Q: The site on the bacterial CRISPR-associated protein Csx16 mixes charged and hydrophobic side chains along a helix, a short strand and nearby loops. How can a nanobody cover the greasy parts while satisfying the charges? These are the sequences, numbered sequentially along each chain rather than by an antibody scheme.

Target: MATYFVTRHGGALDWAARHNVMIDRALSHLRIEEIRPGDVVIGILPVHLAAEICAKPARYIQIAMDLPEERRGIELSADDMERHHARLVEYRVERAR

Starting nanobody: QVQLVESGGGLVQAGGSLRLSCAASGRTFGIYNSGWFRQAPGKEREFVAVVFWADGSTDYAHSVKGRFTISRDNAKNTVYLQMNSLKPEDTAVYYCAVLLEEAPGDYRRYWGQGTQVTVSS

This is the structural model for those sequences.
Amino acid sequence: MATYFVTRHGGALDWAARHNVMIDRALSHLRIEEIRPGDVVIGILPVHLAAEICAKPARYIQIAMDLPEERRGIELSADDMERHHARLVEYRVERAR
Amino acid sequence: QVQLVESGGGLVQAGGSLRLSCAASGRTFGIYNSGWFRQAPGKEREFVAVVFWADGSTDYAHSVKGRFTISRDNAKNTVYLQMNSLKPEDTAVYYCAVLLEEAPGDYRRYWGQGTQVTVSS
């Protein structure tokens, strides 16, 4: 079992470190073929990748935030993430067909 | 590419103290953080303490706050864990670990071999 943290930006990595999130590998983008059954993937990923992770089976844990609106994808500092109540929420995602 | 060697483990009475050391060799540049984890028999490996290379800041698992202190000696590439007021619950194999930035945006965890700490009542 390995824990992957998928982020393009140091702010999320800094936030994870502050919250003692155990990370075996941190990557700027997911390589789905590396994910094995029982692995944990933490990030903010498109729903189809979350479904592929869960189908391994592996665990998908989303970094959930109270983010305002249209500024999605803009890099946030660790302080910004705290301000927006960043937290870890596990989802089980399945493709319907 | 980085080798970590722990030392300082052993047998100690409850209430006692131990100091663990972790010496890093090989590739010692690019370290993002360094820390300690532990694994008791039949349990998963758990976080104990971390120190960050950039600013020297530290953090601890709740179960060890106030009893354990992590520190580092940059000149010797060595990280220490001072363990005071030890309890039988602290019995475990203690592992040193670093999170190494191998390339921009690509970090990998490396582990030492572990050192046994046994706290008797």
């Amino acid at each position: 079992m390995a824990t992957y943290f998928v982020t393009r930006h140091g702010g999320a990595l800094d936030w994870a470190a502050r919250h003692n999130v155990m990370i075996d590998r941190a990557l700027s983008h997911l390589r789905i073929e590396e994910i094995r059954p029982g692995d944990v993937v933490i990030g903010i990923l498109p729903v189809h990748l979350a479904a592929e992770i869960c189908a391994k089976p592996a665990r998908y844990i989303q970094i959930a935030m109270d983010l305002p609106e249209e500024r999605r994808g803009i890099e946030l500092s660790a302080d910004d993430m705290e301000r927006h109540h960043a937290r870890l929420v596990e989802y089980r995602v399945e493709r319907a067909r | 590419q980085v080798q970590l060697v722990e030392s300082g483990g052993g047998l100690v009475q409850a209430g006692g103290s131990l100091r663990l050391s972790c010496a890093a060799s090989g590739r010692t540049f690019g370290i993002y953080n360094s820390g300690w984890f532990r694994q008791a028999p039949g349990k998963e490996r758990e976080f104990v303490a971390v120190v960050f290379w950039a600013d020297g800041s530290t953090d601890y698992a709740h179960s060890v706050k106030g009893r354990f202190t992590i520190s580092r000696d940059n000149a010797k590439n060595t990280v220490y864990l001072q363990m005071n007021s030890l309890k039988p619950e602290d019995t475990a194999v203690y592992y040193c670990a670093v999170l190494l930035e191998e390339a921009p945006g690509d970090y990998r965890r490396y582990w030492g071999q572990g050192t046994q700490v046994t706290v008797s009542s």

A: At the start, the binder's CDR3 pairs backbone to backbone with target residues Asp24, Ala26 and Ser28. CDR1 and CDR2 meet the target's helix, while framework aromatics cover its Asn20 and Met22. All structures and outcomes here are computed, not measured. Each variant is made from, and compared with, the best design so far, called the reference.

Q: In CDR3, Arg108 lies against the target's Arg25, close to a like charge. What does R108K do?

A: It is predicted to weaken binding, and no reliable bound structure emerges. Lysine keeps the positive charge but lacks the flat guanidinium group, which may let two arginines stack despite their repulsion.

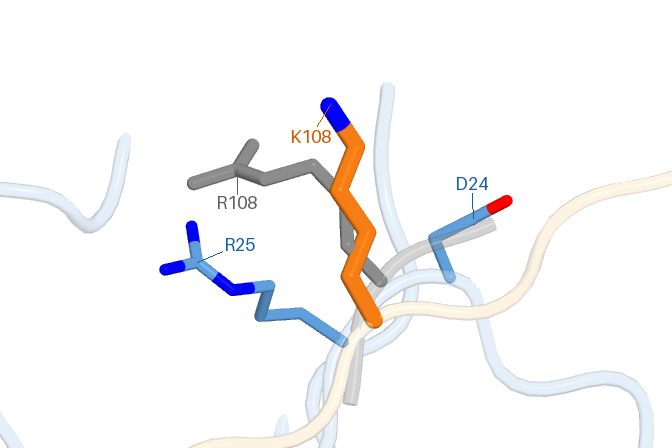
R108K is shown near the target's Asp24 and Arg25, with the old side chain gray, the new one orange and target residues blue. Each close-up shows one of several predicted models, with close polar atoms joined by dashes; the text goes by what most predictions agree on, which may be fewer bonds.

Q: Asn33 in CDR1 has no consistent contact with the target. What about N33Q?

A: This is expected to help, and the variant becomes the reference. Gln33 grazes the target's Leu13, Asp14 and Ala17. The binder's Phe47 replaces its Phe52 against Ala17 and gains a backbone hydrogen bond to target Asn20. The longer amide may reach the helix better, though the shifted contacts could also contribute.

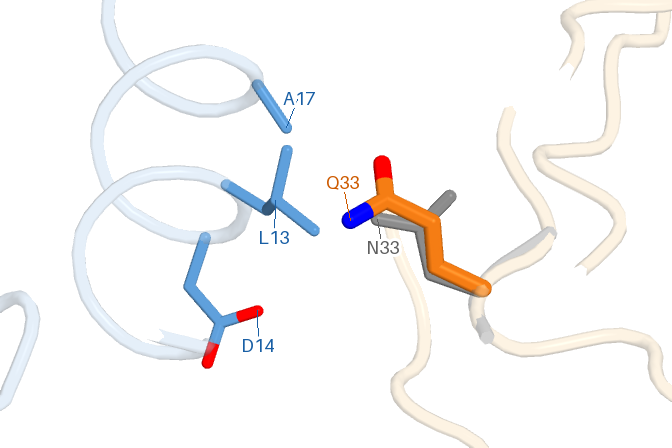
N33Q is shown with target Leu13, Asp14 and Ala17, the old binder laid onto the new pose.

Q: In CDR3, Gly105 hydrogen-bonds backbone to backbone with target Ser28, while Asp106 forms salt bridges with target Arg25 and Arg31 and touches Leu27. How does G105M/D106Y fare?

A: It is a far poorer predicted binder, with no dependable placement on the target. Lost charge pairing and added bulk could both matter.

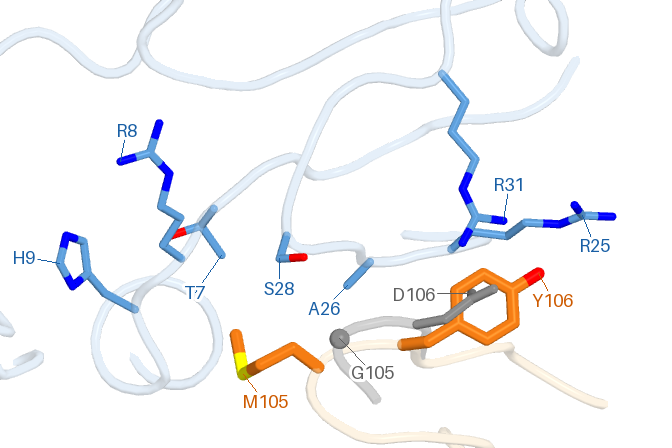
G105M/D106Y is shown with target residues including Arg25, Ser28 and Arg31.

Q: Tyr32 in CDR1 rests on target Leu13 and hydrogen-bonds to Asp14 and the Gly10 backbone. What if Y32G/D106Y removes that ring along with the salt-bridging aspartate?

A: The pair is predicted to weaken binding sharply, and the binding mode becomes uncertain. Contacts at both helix and strand are given up, so neither substitution can be singled out.

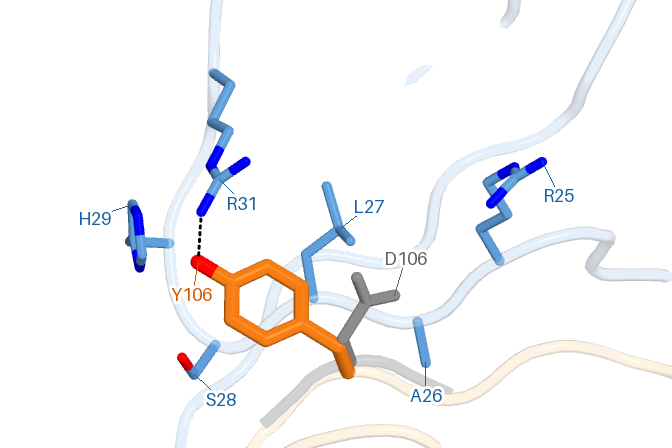
D106Y is shown with target residues including Arg25, Leu27 and Arg31.

Q: Gly105 meets target Ser28 through its backbone. What happens with G105T alone?

A: It is expected to hurt badly, leaving no trustworthy model of the complex. Glycine may allow a backbone shape here that a beta-branched residue adopts poorly.

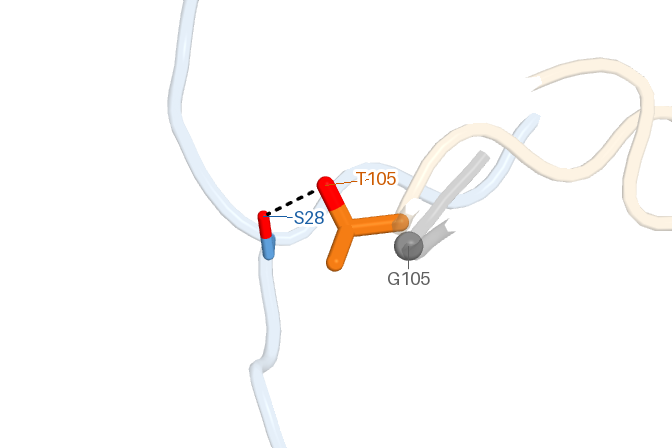
G105T is shown beside target Ser28.

Q: And G105F, at the same backbone contact?

A: It is predicted to bind more weakly. Phe105 keeps the hydrogen bond and lays its ring against target Ser28. Since the smaller threonine does worse, size alone cannot explain this position; backbone freedom is a likelier reason to favor glycine.

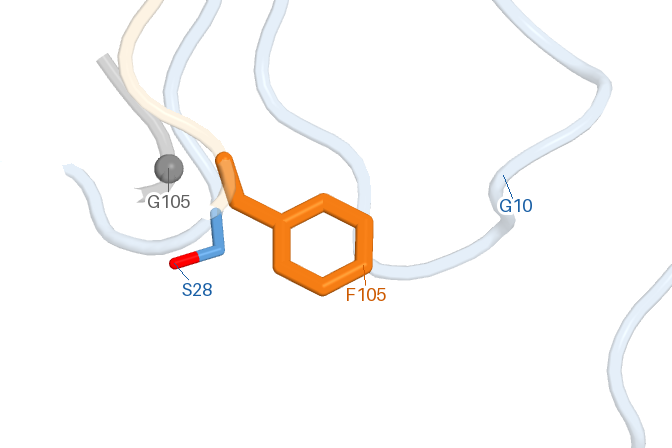
G105F is shown with target Gly10 and Ser28.

Q: Tyr107 in CDR3 touches target Leu13 and Ala26 and pairs with the Ala26 backbone. What about D106E/Y107G, which also lengthens the acid facing Arg25 and Arg31?

A: This is predicted to be very harmful, and the binder finds no convincing position. With the charge retained, losing the ring is a plausible cause, but glutamate may also fit poorly.

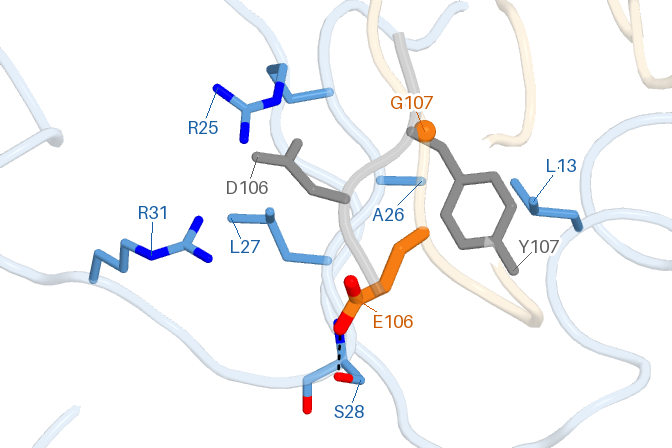
D106E/Y107G is shown with target residues including Leu13, Arg25, Ala26 and Arg31.

Q: In CDR2, Phe52 now touches target Asp14, and Asp59 lies along target Arg18 in a salt bridge. What does F52G/D59Y do?

A: It is predicted to strengthen binding and becomes the reference. Gly52 makes no steady contact, Tyr59 covers Asp14 and Arg18, and the binder's Gln33 gains a hydrogen bond to Asp14. Removing one ring may make room for the other, although the two effects are not separated.

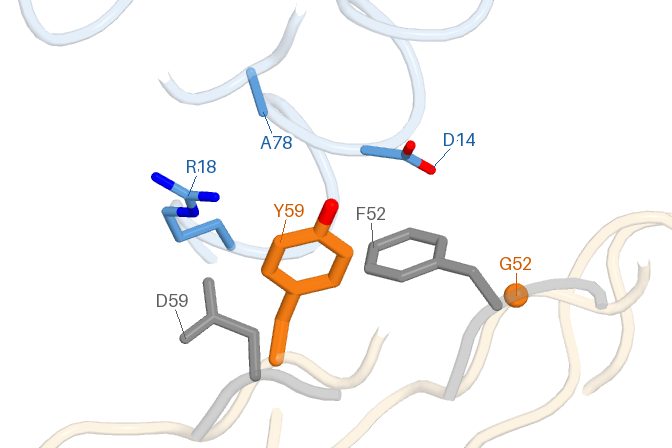
F52G/D59Y is shown with target Asp14, Arg18 and Ala78.

Q: Arg109 in CDR3 lies against target Asp24 and hydrogen-bonds to the backbones of Ile23 and Asp24. Tyr32 rests on target Leu13. How does Y32N/R109D fare?

A: It is predicted to bind much more weakly, without a well-defined complex. An acid beside Asp24 could be repelled, and asparagine offers Leu13 little hydrophobic surface.

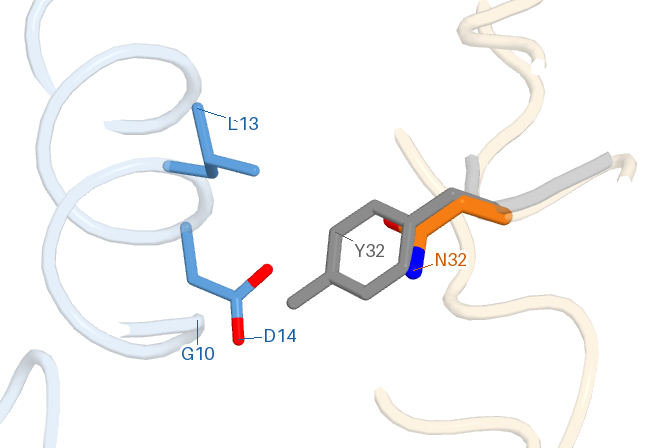
Y32N is shown with target Gly10, Leu13 and Asp14, the variant laid onto the earlier design's pose.

Q: Tyr59 covers target Asp14 and Arg18. What about Y59R?

A: This is expected to hurt. Arg59 still touches Arg18 but no longer Asp14, and the binder's Gln33 loses its hydrogen bond to Asp14, while Tyr107 gains a backbone one to target Arg25. Reduced coverage and repulsion from Arg18 probably outweigh that gain.

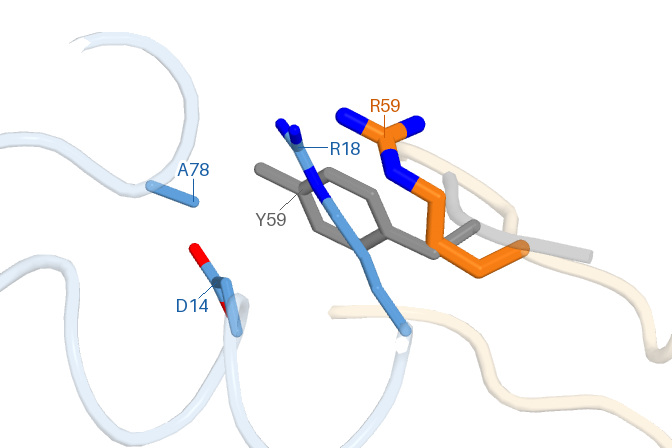
Y59R is shown with target Asp14, Arg18 and Ala78.

Q: What if Y32D/G105S changes both the ring on target Leu13 and the glycine paired with Ser28?

A: The result is a much poorer predicted binder whose placement is unresolved. Aspartate would sit near the target's acidic Asp14, and serine may restrict the loop; either could be responsible.

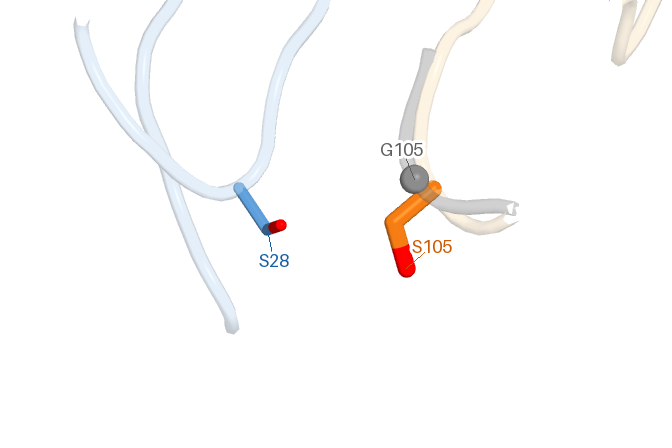
G105S is shown beside target Ser28.

Q: Asp106 pairs with target Arg25 and touches Leu27, while Tyr107 covers Leu13 and Ala26. What does D106F/Y107F do?

A: It is predicted to weaken binding greatly. Phe107 keeps the tyrosine's contacts, and Phe106 touches target Leu27, His29 and Arg31, but the salt bridge is gone. The binder's Gln33, Leu99 and Arg108 also lose contacts, while Tyr59 gains target Ala17. The missing charge is the likelier cause, though the lost hydroxyl is not tested alone.

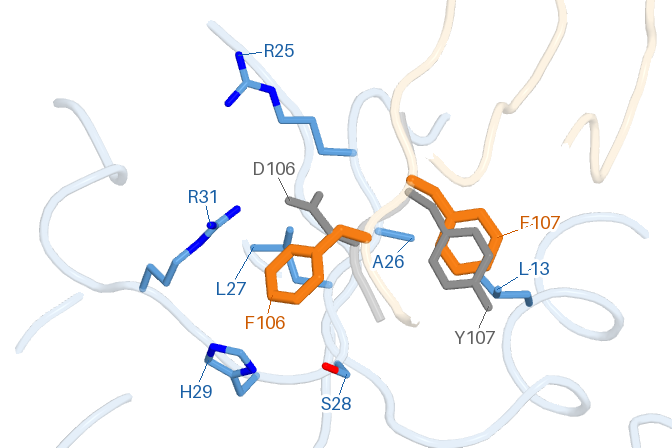
D106F/Y107F is shown with target residues including Leu13, Arg25, Leu27, His29 and Arg31.

Q: How about Y59D/R109E, replacing the ring on target Asp14 and Arg18 and the arginine beside Asp24?

A: It is expected to hurt severely, and no credible binding mode appears. This again puts an acid next to Asp24, suggesting repulsion, but the ring is lost too.

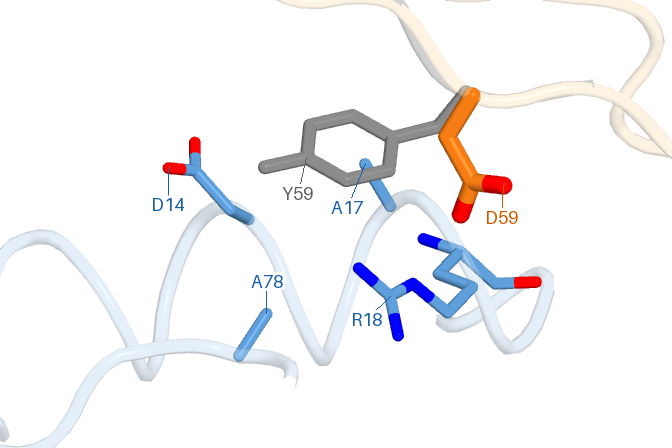
Y59D is shown with target Asp14, Ala17, Arg18 and Ala78, the variant laid onto the earlier design's pose.

Q: What does Y59L make of the tyrosine's place across target Asp14 and Arg18?

A: It is a poorer predicted binder. Leu59 touches Asp14 but not Arg18. A broad aromatic face, which can interact favorably with arginine, seems better able to span both.

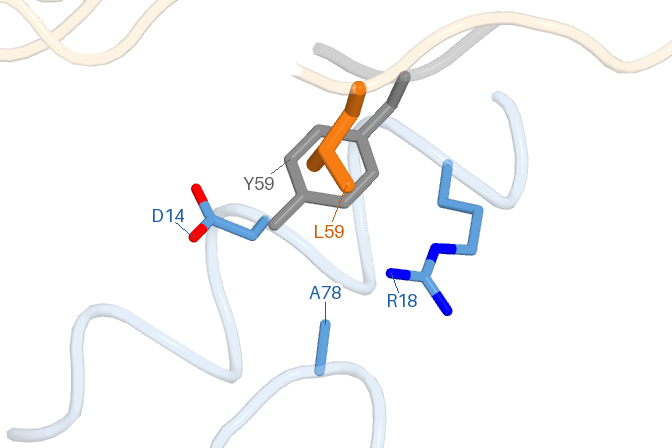
Y59L is shown with target Asp14, Arg18 and Ala78.

Q: And Y59D/D106H, changing that same ring and the acid that meets target Arg25 and Leu27?

A: The combination is predicted to be harmful. Asp59 regains its salt bridge with target Arg18 but does not cover Asp14. His106 keeps Leu27 without the salt bridge, and the binder's Arg108 loses contact with Arg25. The restored charge pair apparently cannot offset these losses.

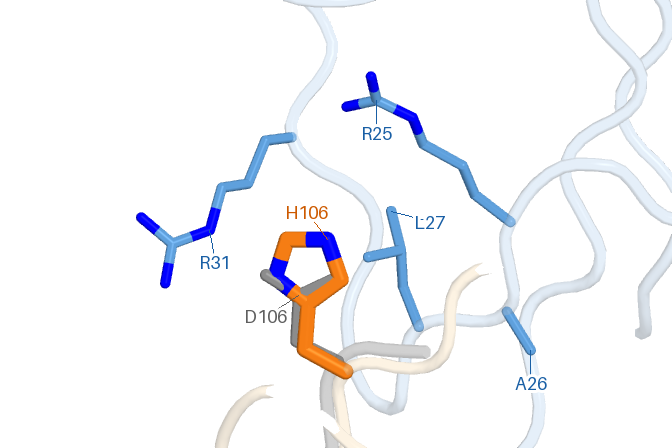
D106H is shown with target Arg25, Ala26, Leu27 and Arg31.

Q: Tyr32 rests on target Leu13. What happens with Y32M alone?

A: It is predicted to be harmless, leaving binding about the same, so the reference stays. Met32 makes no consistent target contact. The ring thus seems dispensable here, which cautions against blaming its loss for the earlier paired results.

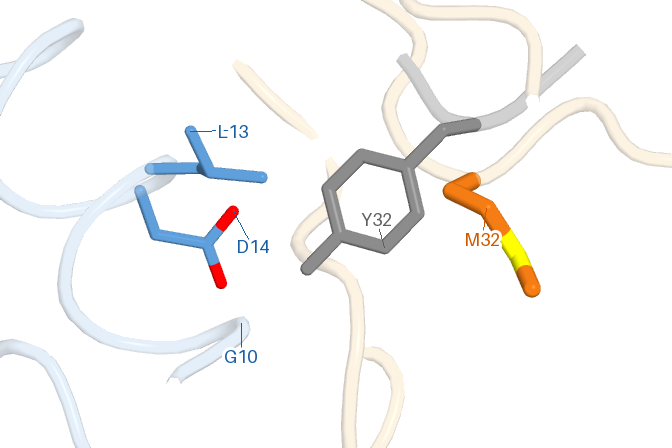
Y32M is shown with target Gly10, Leu13 and Asp14.

Q: Phe29 in CDR1 has no steady contact with the target. What about F29S?

A: It is predicted to bind far more tightly and becomes the reference. Ser29 makes no steady contact either, though the binder's Tyr59 gains target Ala17. The contacts do not explain so large a change; CDR1 may settle differently.

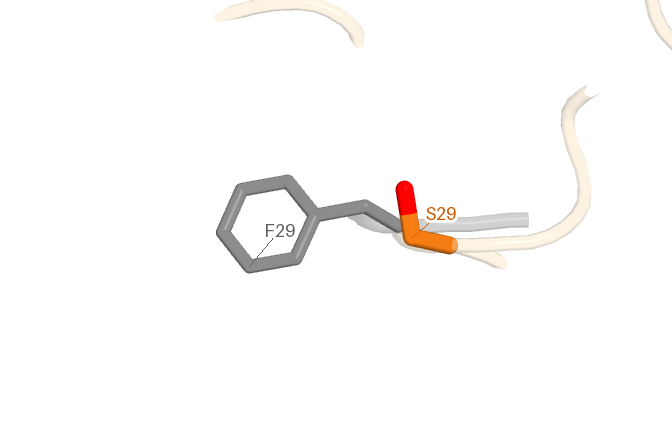
F29S is shown, with no target residue close enough to be drawn.

Q: Ala54 in CDR2 has no regular target contact, while Tyr107 covers target Leu13 and Ala26. How does A54G/Y107A fare?

A: It is predicted to be highly harmful. Gly54 remains out of contact, and Ala107 keeps the backbone bond to Ala26 but loses the ring's packing. The binder's Phe47 gains contacts, Tyr59 shifts from target Ala17 to Asp14, and Tyr32 loses a hydrogen bond to Asp14. The missing ring probably matters most, though a looser CDR2 could contribute.

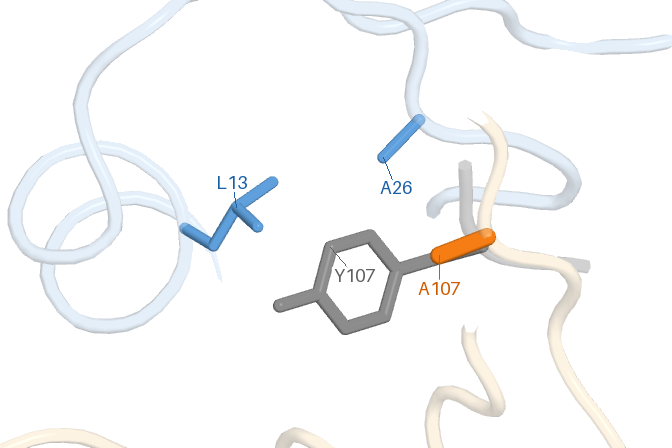
Y107A is shown with target Leu13 and Ala26.

Q: Which design is best overall?

A: The one carrying F29S/N33Q/F52G/D59Y. It is a far better predicted binder than the start, with a confidently modelled interface.

Its sequence: QVQLVESGGGLVQAGGSLRLSCAASGRTSGIYQSGWFRQAPGKEREFVAVVGWADGSTYYAHSVKGRFTISRDNAKNTVYLQMNSLKPEDTAVYYCAVLLEEAPGDYRRYWGQGTQVTVSS

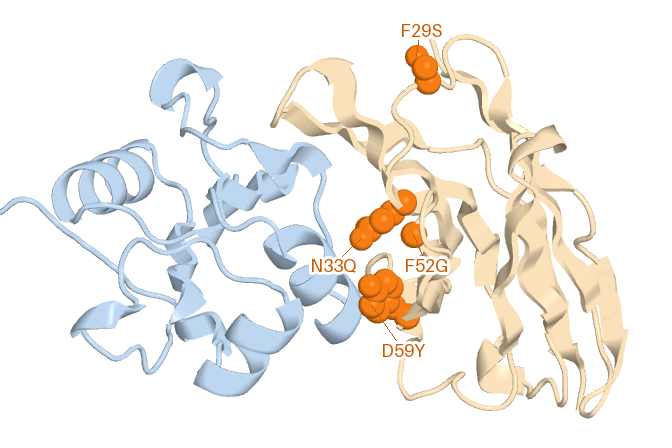
The final complex is shown with the target pale blue, the binder pale orange and side chains that differ from the start as orange spheres.

Q: What does this target want from a binder?

A: Along the target's strand, the predictions favor keeping CDR3's backbone pairing, with flexible Gly105 at Ser28, acidic Asp106 between Arg25 and Arg31, aromatic Tyr107 over Leu13 and Ala26, Arg108 against Arg25, and Arg109 beside Asp24. The evidence for binder positions 106, 107 and 109 comes only from paired substitutions.

At the target's helix, they favor Gln33 hydrogen-bonding to Asp14 and the Leu13 backbone, and Tyr59, accompanied by Gly52, covering Ala17 and Arg18. Binder position 32 tolerates methionine, and position 29 favors serine over phenylalanine, apparently indirectly. In the framework, Phe37, Arg45 and Trp111 cover target Met22, and Phe47 meets Ala17 and Asn20, though none is varied.

The predictions argue against adding a side chain at binder position 105, lysine at 108, and arginine or leucine at 59. Less certainly, they disfavor losing the charge at 106, removing the ring at 107, or placing an acid at 109.